# Nanobody substitutions against a bacterial YCII-related domain

The site on this bacterial YCII-related domain-containing protein posed a mixed chemical problem. Exposed backbone groups along a strand and in loops called for hydrogen-bond partners, while proline, tyrosine and leucine offered nonpolar surface among acidic and basic side chains. A binder had to cover the nonpolar parts without leaving the polar groups unsatisfied.

Target sequence: MKVIKKTFILLFDPGPNWDEKKEVEEQDYWDKHAKFIDKLFTKGKVVITGPIIHYDRIVIIYDAKDESEIRITFKDDPFIKNGILYLESVMEWNIRLDQRDK

Starting nanobody (VHH): QVQLQESGGGLVQPGGSLRLSCAASGRTIINAASSWFRQAPGKEREFVAVANSRSGFTFYADSVQGRFTVSRDDAKNTVYLQMNSLKPEDTAVYYCAIGDRGADGKYEWYWGQGTQVTVSA

Structure prediction before any mutation:
């Protein structure tokens, strides 16, 4: 049985409890957040992630069935639950070229 | 300079409703994120909700999901928190926060002073 998947660009911006004096790995709840993301990476859901250099935004390239799955999954993200980040955008991506997954 | 004025708190019986308002001045809220937090006596400040009207994404804490709704009125530059089916556990000072990205790409949050909500028989 073939599982239909789509690839999304997720954009996260600093939430009200973000500490502007700290990098993302220094924020409150980082250890719990990192474990949450690591599980999704191991499952193949989080494909590529990282902060944009010199711009307060974090990007996740994410494989999911639909936007509803993403919304349900990230409600449990410790950073979302505690106001460190918020999910600003979910955009389905039409990948034309992919050198990393050949 | 951005200023936020919260209102609408008060005393209400369990099962009742309140609507909190957060009037912003000094900046339009059209493309801003809005968030609500609360702090009960003796507890740490707790996330309630966050919304970005452009993306349509709204997240609620599990404890308020289905009972609370964030909305806004762009003409009045005001954000609202509609609280239904209130429980004693919802008793807290409620804070509004507005977040926006500046031209330099940095993100800033501005906080209100809070409004008290008390739910008791």
């Amino acid at each position: 049985m073939k599982v239909i998947k789509k690839t999304f660009i997720l954009l996260f911006d600093p939430g009200p409890n973000w500490d502007e004096k700290k990098e993302v790995e220094e924020q409150d709840y980082w250890d719990k957040h990192a474990k949450f993301i690591d599980k999704l990476f191991t499952k193949g859901k989080v494909v590529i992630t990282g902060p944009i250099i010199h711009y307060d935004r974090i990007v996740i390239i994410y494989d999911a069935k639909d936007e509803s799955e993403i919304r349900i999954t990230f409600k449990d993200d410790p950073f979302i639950k505690n106001g460190i980040l918020y999910l600003e955008s979910v955009m389905e991506w039409n990948i034309r070229l992919d050198q990393r997954d050949k | 300079q951005v200023q936020l004025q919260e209102s609408g708190g008060g005393l209400v019986q369990p099962g009742g409703s309140l609507r909190l308002s957060c009037a912003a001045s000094g900046r339009t809220i059209i493309n801003a994120a809005s968030s609500w937090f609360r702090q009960a006596p003796g507890k740490e400040r707790e996330f309630v909700a966050v919304a970005n009207s452009r993306s349509g994404f709204t997240f609620y804490a599990d404890s308020v999901q289905g009972r609370f709704t964030v909305s806004r009125d762009d003409a009045k530059n005001t954000v609202y928190l509609q609280m239904n089916s209130l429980k004693p556990e919802d008793t807290a000072v409620y804070y509004c926060a507005i977040g926006d990205r500046g031209a330099d790409g940095k993100y800033e949050w501005y906080w209100g002073q809070g409004t008290q909500v008390t739910v008791s028989a």

All structures and binding outcomes here came from computation, not from experiments. Residues are numbered sequentially along each chain, not by an antibody scheme.

In the starting model, the binder's CDR2 lay by the target strand around Leu87 and Glu88. CDR3 reached target Asp13, Pro14 and the Tyr55–Arg57 loop, and framework aromatics met target Pro16 and Lys81. A script chose each substitution and applied it to the parent sequence, meaning the best design up to that point. Substitutions always refer to the binder.

## 1. Trp109Ile

The Trp109Ile mutant was predicted to be a far weaker binder than the parent sequence. In CDR3, Trp109 had hydrogen-bonded to the backbone of target Pro14 and Gly15 and rested against Gly15, Pro16 and Tyr86. With isoleucine, no reliable complex could be modelled. Isoleucine has neither the broad indole ring nor its NH donor, and both may have mattered.

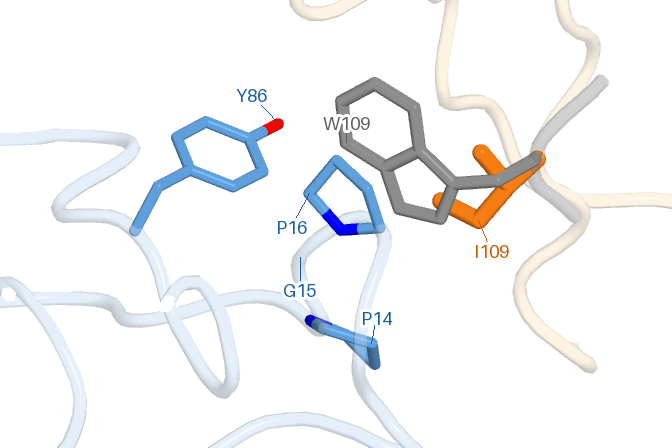
Trp109Ile near target Pro14, Gly15, Pro16 and Tyr86, with the old side chain in gray, the new one in orange and target residues in blue. Here and below, any dashes link polar atoms that lie close in one sampled model; a bond that most other predictions lack is treated as absent in the text.

## 2. Arg101Lys

Relative to the parent sequence, Arg101Lys was predicted to disfavor complex formation. Arg101, in CDR3, had formed a salt bridge with target Asp13, lain against Tyr55, and hydrogen-bonded to Tyr55 and the Asp56 backbone. Lysine kept only the unfavorable proximity to target Arg57, and binder Tyr107 lost contact with target Pro14. Positive charge alone was apparently insufficient without the flat guanidinium group, which can donate hydrogen bonds in several directions.

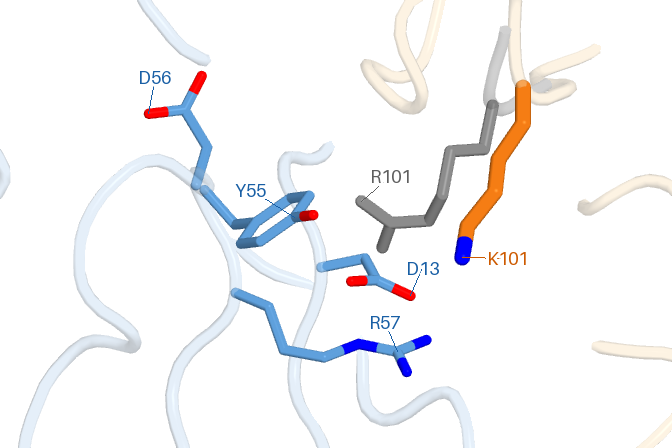
Arg101Lys with target Asp13, Tyr55, Asp56 and Arg57.

## 3. Arg101Trp

For Arg101Trp, the computed binding verdict was strongly unfavorable. Arginine's links to target Asp13, Tyr55 and Asp56 gave way to a model too uncertain for contacts to be read. A bulky, neutral indole cannot form the salt bridge and probably fitted this polar spot poorly.

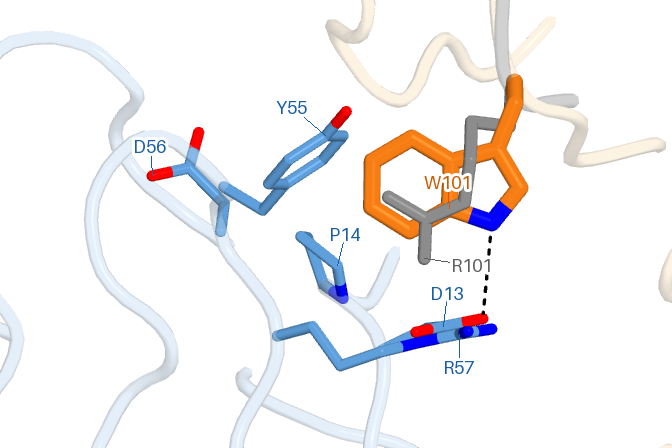
Arg101Trp beside target Asp13, Pro14, Tyr55, Asp56 and Arg57.

## 4. Tyr107Val

The binder with Tyr107Val was predicted to outperform the parent sequence. Tyr107, in CDR3, had touched target Asp13, Pro14 and Tyr86, with a hydrogen bond to Tyr86 and another from its backbone to Asp56. Valine retained just the contacts with Asp13 and Pro14.

The gains appeared in the binder's CDR2, where Asn52 bonded to the backbone of target Leu87, Arg54 reached Glu88 and Phe59 reached Phe74. The smaller side chain may have let the whole nanobody settle more closely. Tyr107Val was carried forward.

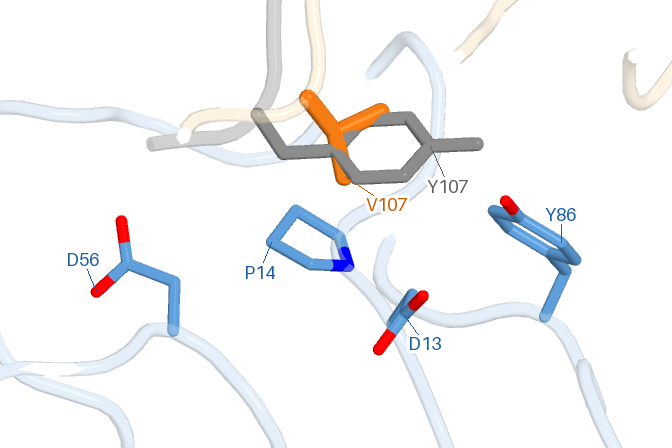
Tyr107Val with target Asp13, Pro14, Asp56 and Tyr86.

## 5. Phe59Tyr

Phe59Tyr made no clear difference to predicted complex formation. In CDR2, Phe59 had sat against target Phe74, Lys75, Ile80 and Leu87. Tyrosine kept Lys75, Ile80 and Leu87 and exchanged Phe74 for Lys81, while binder Phe57 shifted from target Ile70 and Val90 toward Lys75 and Ile80. Either ring seemed able to cover this largely nonpolar patch, and the hydroxyl found no hydrogen-bond partner on the target. The parent sequence kept Phe59.

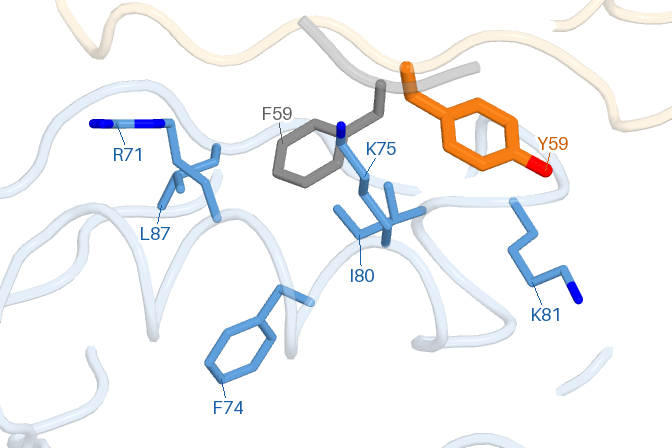
Phe59Tyr among target Arg71, Phe74, Lys75, Ile80, Lys81 and Leu87.

## 6. Asn52Ser

Compared with the parent sequence, the binder carrying Asn52Ser showed essentially no change in predicted affinity. Asn52, in CDR2, had touched target Tyr86 and hydrogen-bonded to the Leu87 backbone, whereas serine touched only Glu88. Binder Ser53 gained hydrogen bonds to target Glu88, but binder Arg54 lost its salt bridge to the same residue. A small polar side chain seemed to allow an alternative network of similar value. Asn52 was retained.

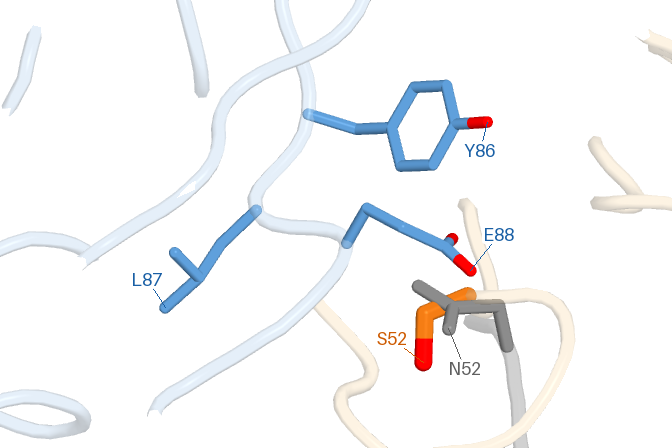
Asn52Ser next to target Tyr86, Leu87 and Glu88.

## 7. Asn52Arg

The Asn52Arg mutant was expected to bind much more weakly than the parent sequence. Arginine formed a salt bridge with target Glu88 but gave up asparagine's contacts with Tyr86 and the Leu87 backbone. Binder Ser55 also lost its hydrogen bonds to the backbone of target Leu87 and Glu88. The long side chain probably disturbed the fit of CDR2 against the strand by more than an ion pair could repay.

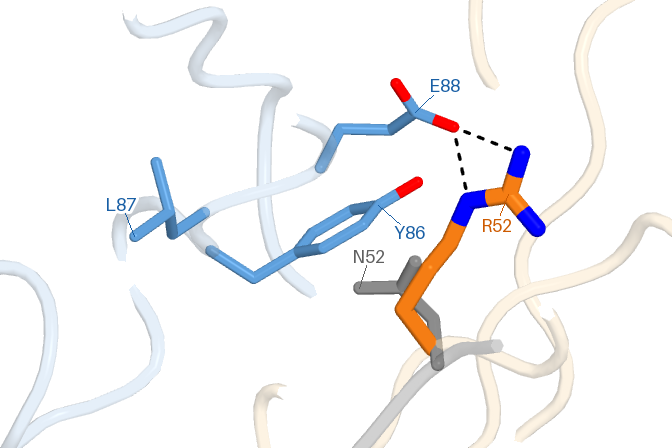
Asn52Arg with target Tyr86, Leu87 and Glu88.

## 8. Asn52Tyr

Asn52Tyr was computed to disfavor complex formation strongly relative to the parent sequence. Like asparagine, tyrosine touched target Tyr86 and bonded to the Leu87 backbone, and it also lay against Leu87 and Glu88. Binder Val50, however, lost contact with target Tyr86. Crowding was plausible, although the contacts alone did not account for so large a drop.

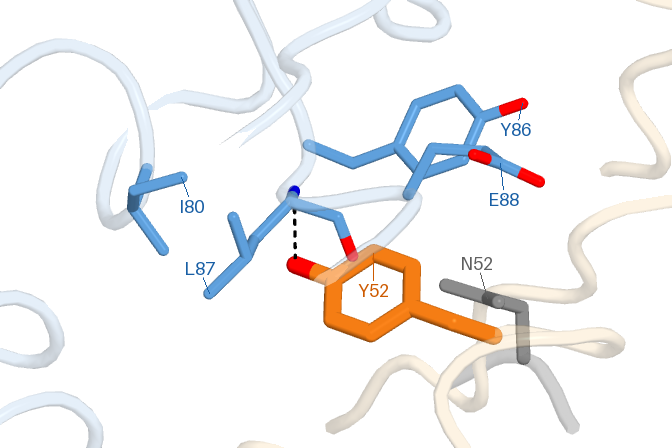
Asn52Tyr near target Ile80, Tyr86, Leu87 and Glu88.

## 9. Val107Trp

The predicted verdict on Val107Trp was strongly unfavorable for binding. Tryptophan kept valine's contacts with target Asp13 and Pro14, reached Tyr86, and added hydrogen bonds involving Pro14 and Asp56. In CDR2, however, binder Asn52 and Ser55 lost their bonds to the target Leu87 backbone, with Asn52 moving to Glu88. Together with the tyrosine result, this suggested that a large ring at position 107 gained local contacts at the expense of the fit elsewhere.

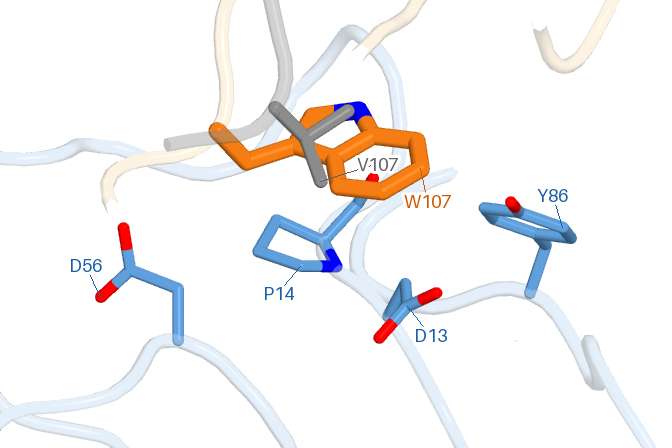
Val107Trp with target Asp13, Pro14, Asp56 and Tyr86.

## 10. Arg101Ser

With Arg101Ser, the binder underperformed the parent sequence in predicted binding. Serine made no lasting contact with the target, so the interactions with Asp13, Tyr55 and Asp56 disappeared. It was presumably too short to reach them, and removing the positive charge near target Arg57 did not compensate.

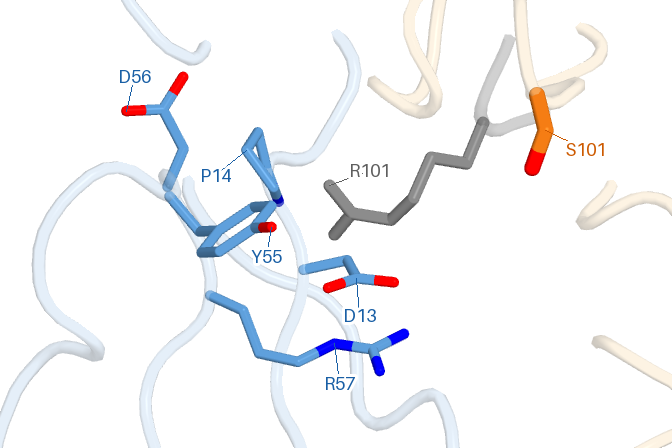
Arg101Ser and target Asp13, Pro14, Tyr55, Asp56 and Arg57.

## 11. Ser55Gln

Ser55Gln brought a predicted gain in complex formation over the parent sequence. In CDR2, Ser55 had touched target Leu87 and hydrogen-bonded to the backbone of Leu87 and Glu88, whereas glutamine had no persistent target contact. Binder Asn52 moved its hydrogen bond from the target Leu87 backbone to that of Glu88, Ser35 met target Pro16, and Arg54 lost its salt bridge with Glu88. The benefit was probably indirect, and these changes did not clearly explain it. Ser55Gln joined Tyr107Val in the parent sequence.

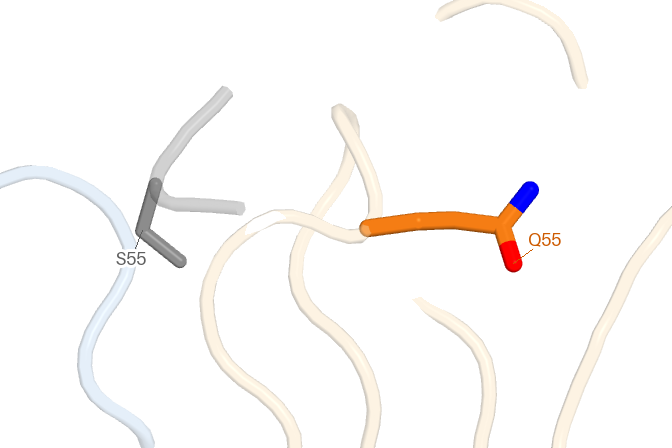
Ser55Gln, with the old binder laid onto the new pose and no target residue close enough to be drawn.

## 12. Arg101His

Against the parent sequence, the binder carrying Arg101His showed a loss of predicted affinity. Histidine hydrogen-bonded to target Asp13 and touched Glu88, but lacked arginine's salt bridge and its links to Tyr55 and Asp56. Binder Gly105 also lost its backbone bond with target Asp56. Shorter and mostly neutral, histidine seemed able to do only part of arginine's job.

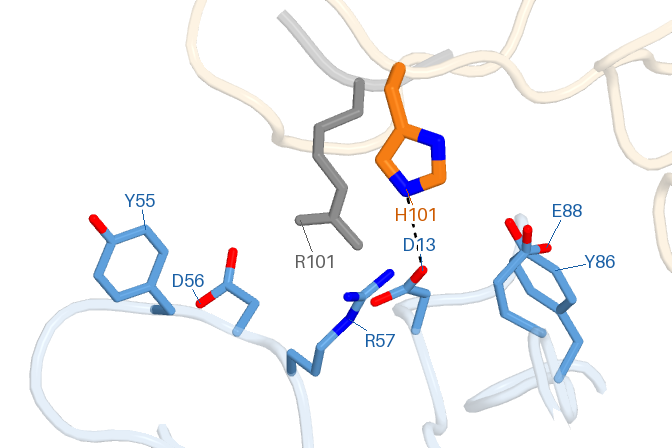
Arg101His with target Asp13, Tyr55, Asp56, Arg57, Tyr86 and Glu88.

## 13. Phe57Ile

The Phe57Ile mutant was a stronger predicted binder than the parent sequence. In CDR2, Phe57 had spread across target Glu67, Arg71, Leu87, Ser89 and Val90. Isoleucine touched only Leu87 and Ser89, and binder Phe47 lost contact with target Gly83. A compact aliphatic group may have fitted the strand more comfortably than a ring extending toward charged residues, though the contacts did not establish this. Phe57Ile was carried forward.

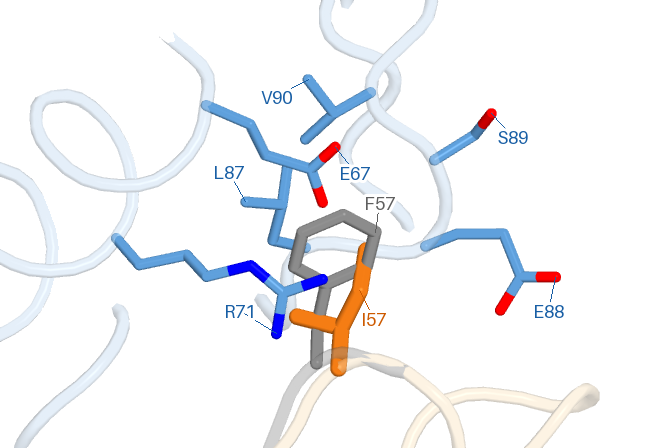
Phe57Ile among target Glu67, Arg71, Leu87, Glu88, Ser89 and Val90.

## 14. Trp109Val

Relative to the parent sequence, Trp109Val was expected to disfavor complex formation severely. Valine touched only target Pro16, losing tryptophan's hydrogen bonds to the Pro14 and Gly15 backbone and its contacts with Gly15 and Tyr86. Binder Arg101 also lost its hydrogen bond to target Tyr55, although binder Gln55 reached target Ser89 and Val90. As with isoleucine, an aliphatic side chain apparently could not replace a ring that both covered the loop and bonded to it.

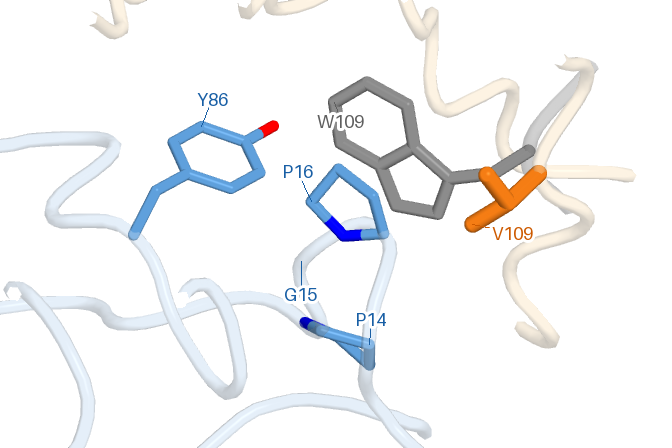
Trp109Val with target Pro14, Gly15, Pro16 and Tyr86.

## 15. Gly102Leu

For Gly102Leu, the computed binding verdict was neutral. Neither glycine nor leucine at this CDR3 position stayed in contact with the target, so the added nonpolar group presumably had nothing to cover. The parent sequence kept Gly102.

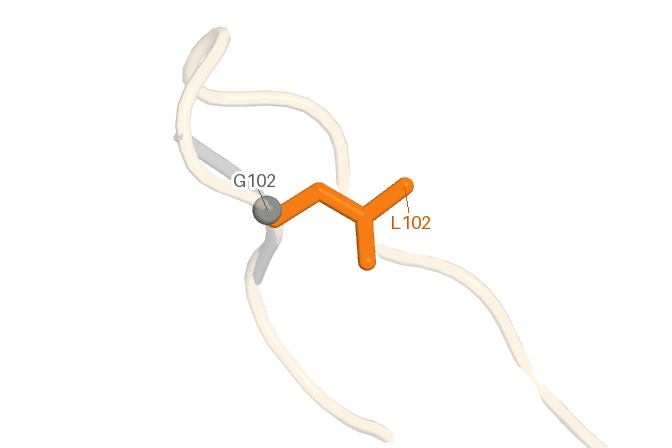
Gly102Leu, with no target residue near enough to be drawn.

## 16. Asn52Thr

The binder with Asn52Thr was predicted to fall far below the parent sequence. Threonine preserved the contacts with target Tyr86 and Glu88 but lost asparagine's hydrogen bond to the Glu88 backbone. Binder Gly56 lost its backbone bond to target Arg71, while binder Gln55 reached target Ser89 and Val90. Serine had been tolerated in an earlier parent sequence without bonding to the strand, so the missing bond was unlikely to be the whole cause. Threonine's branch close to the backbone may have crowded the loop.

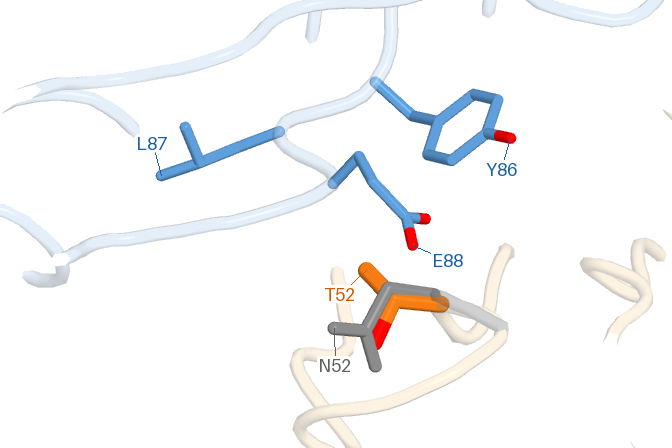
Asn52Thr beside target Tyr86, Leu87 and Glu88.

## The resulting design

The best design combined Ser55Gln, Phe57Ile and Tyr107Val. It was predicted to bind far better than the starting nanobody, and its interface was modelled with confidence.

Final sequence: QVQLQESGGGLVQPGGSLRLSCAASGRTIINAASSWFRQAPGKEREFVAVANSRQGITFYADSVQGRFTVSRDDAKNTVYLQMNSLKPEDTAVYYCAIGDRGADGKVEWYWGQGTQVTVSA

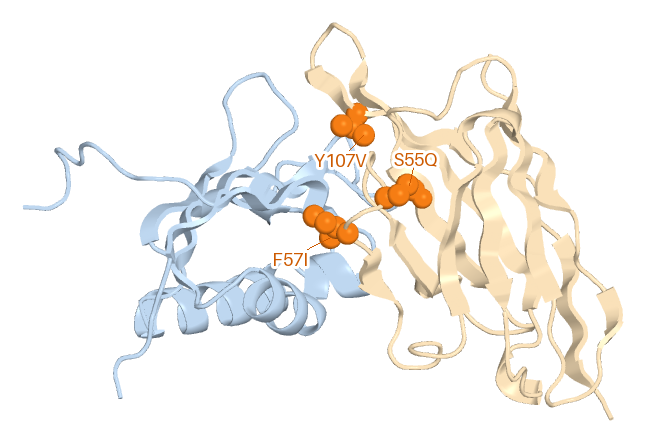
The whole final complex, with the target in pale blue, the binder in pale orange and side chains that differ from the start as orange spheres.

## What the predictions favored

The predictions favored keeping two CDR3 anchors: Trp109, whose indole covered and bonded to the target Pro14–Pro16 loop, and Arg101, whose guanidinium linked target Asp13, Tyr55 and Asp56. Every replacement tried at either position lowered predicted binding.

In the binder's CDR2, position 52 suited asparagine or serine against the target Tyr86–Glu88 strand, whereas long, aromatic or β-branched side chains fared badly. Position 59 accepted phenylalanine or tyrosine over target Lys75, Ile80 and Leu87. Glutamine was preferred to serine at binder position 55, for unclear reasons. Binder Phe37, Phe47, Val50 and Trp111 also lined the interface but were not tested.

Compact nonpolar side chains were favored over aromatic rings at binder positions 57 and 107, with isoleucine against target Leu87 and Ser89 and valine against target Pro14. Overall, the predictions argued against replacing the anchors, and against adding bulk or charge for a local contact when it disturbed the fit of CDR2 along the target strand.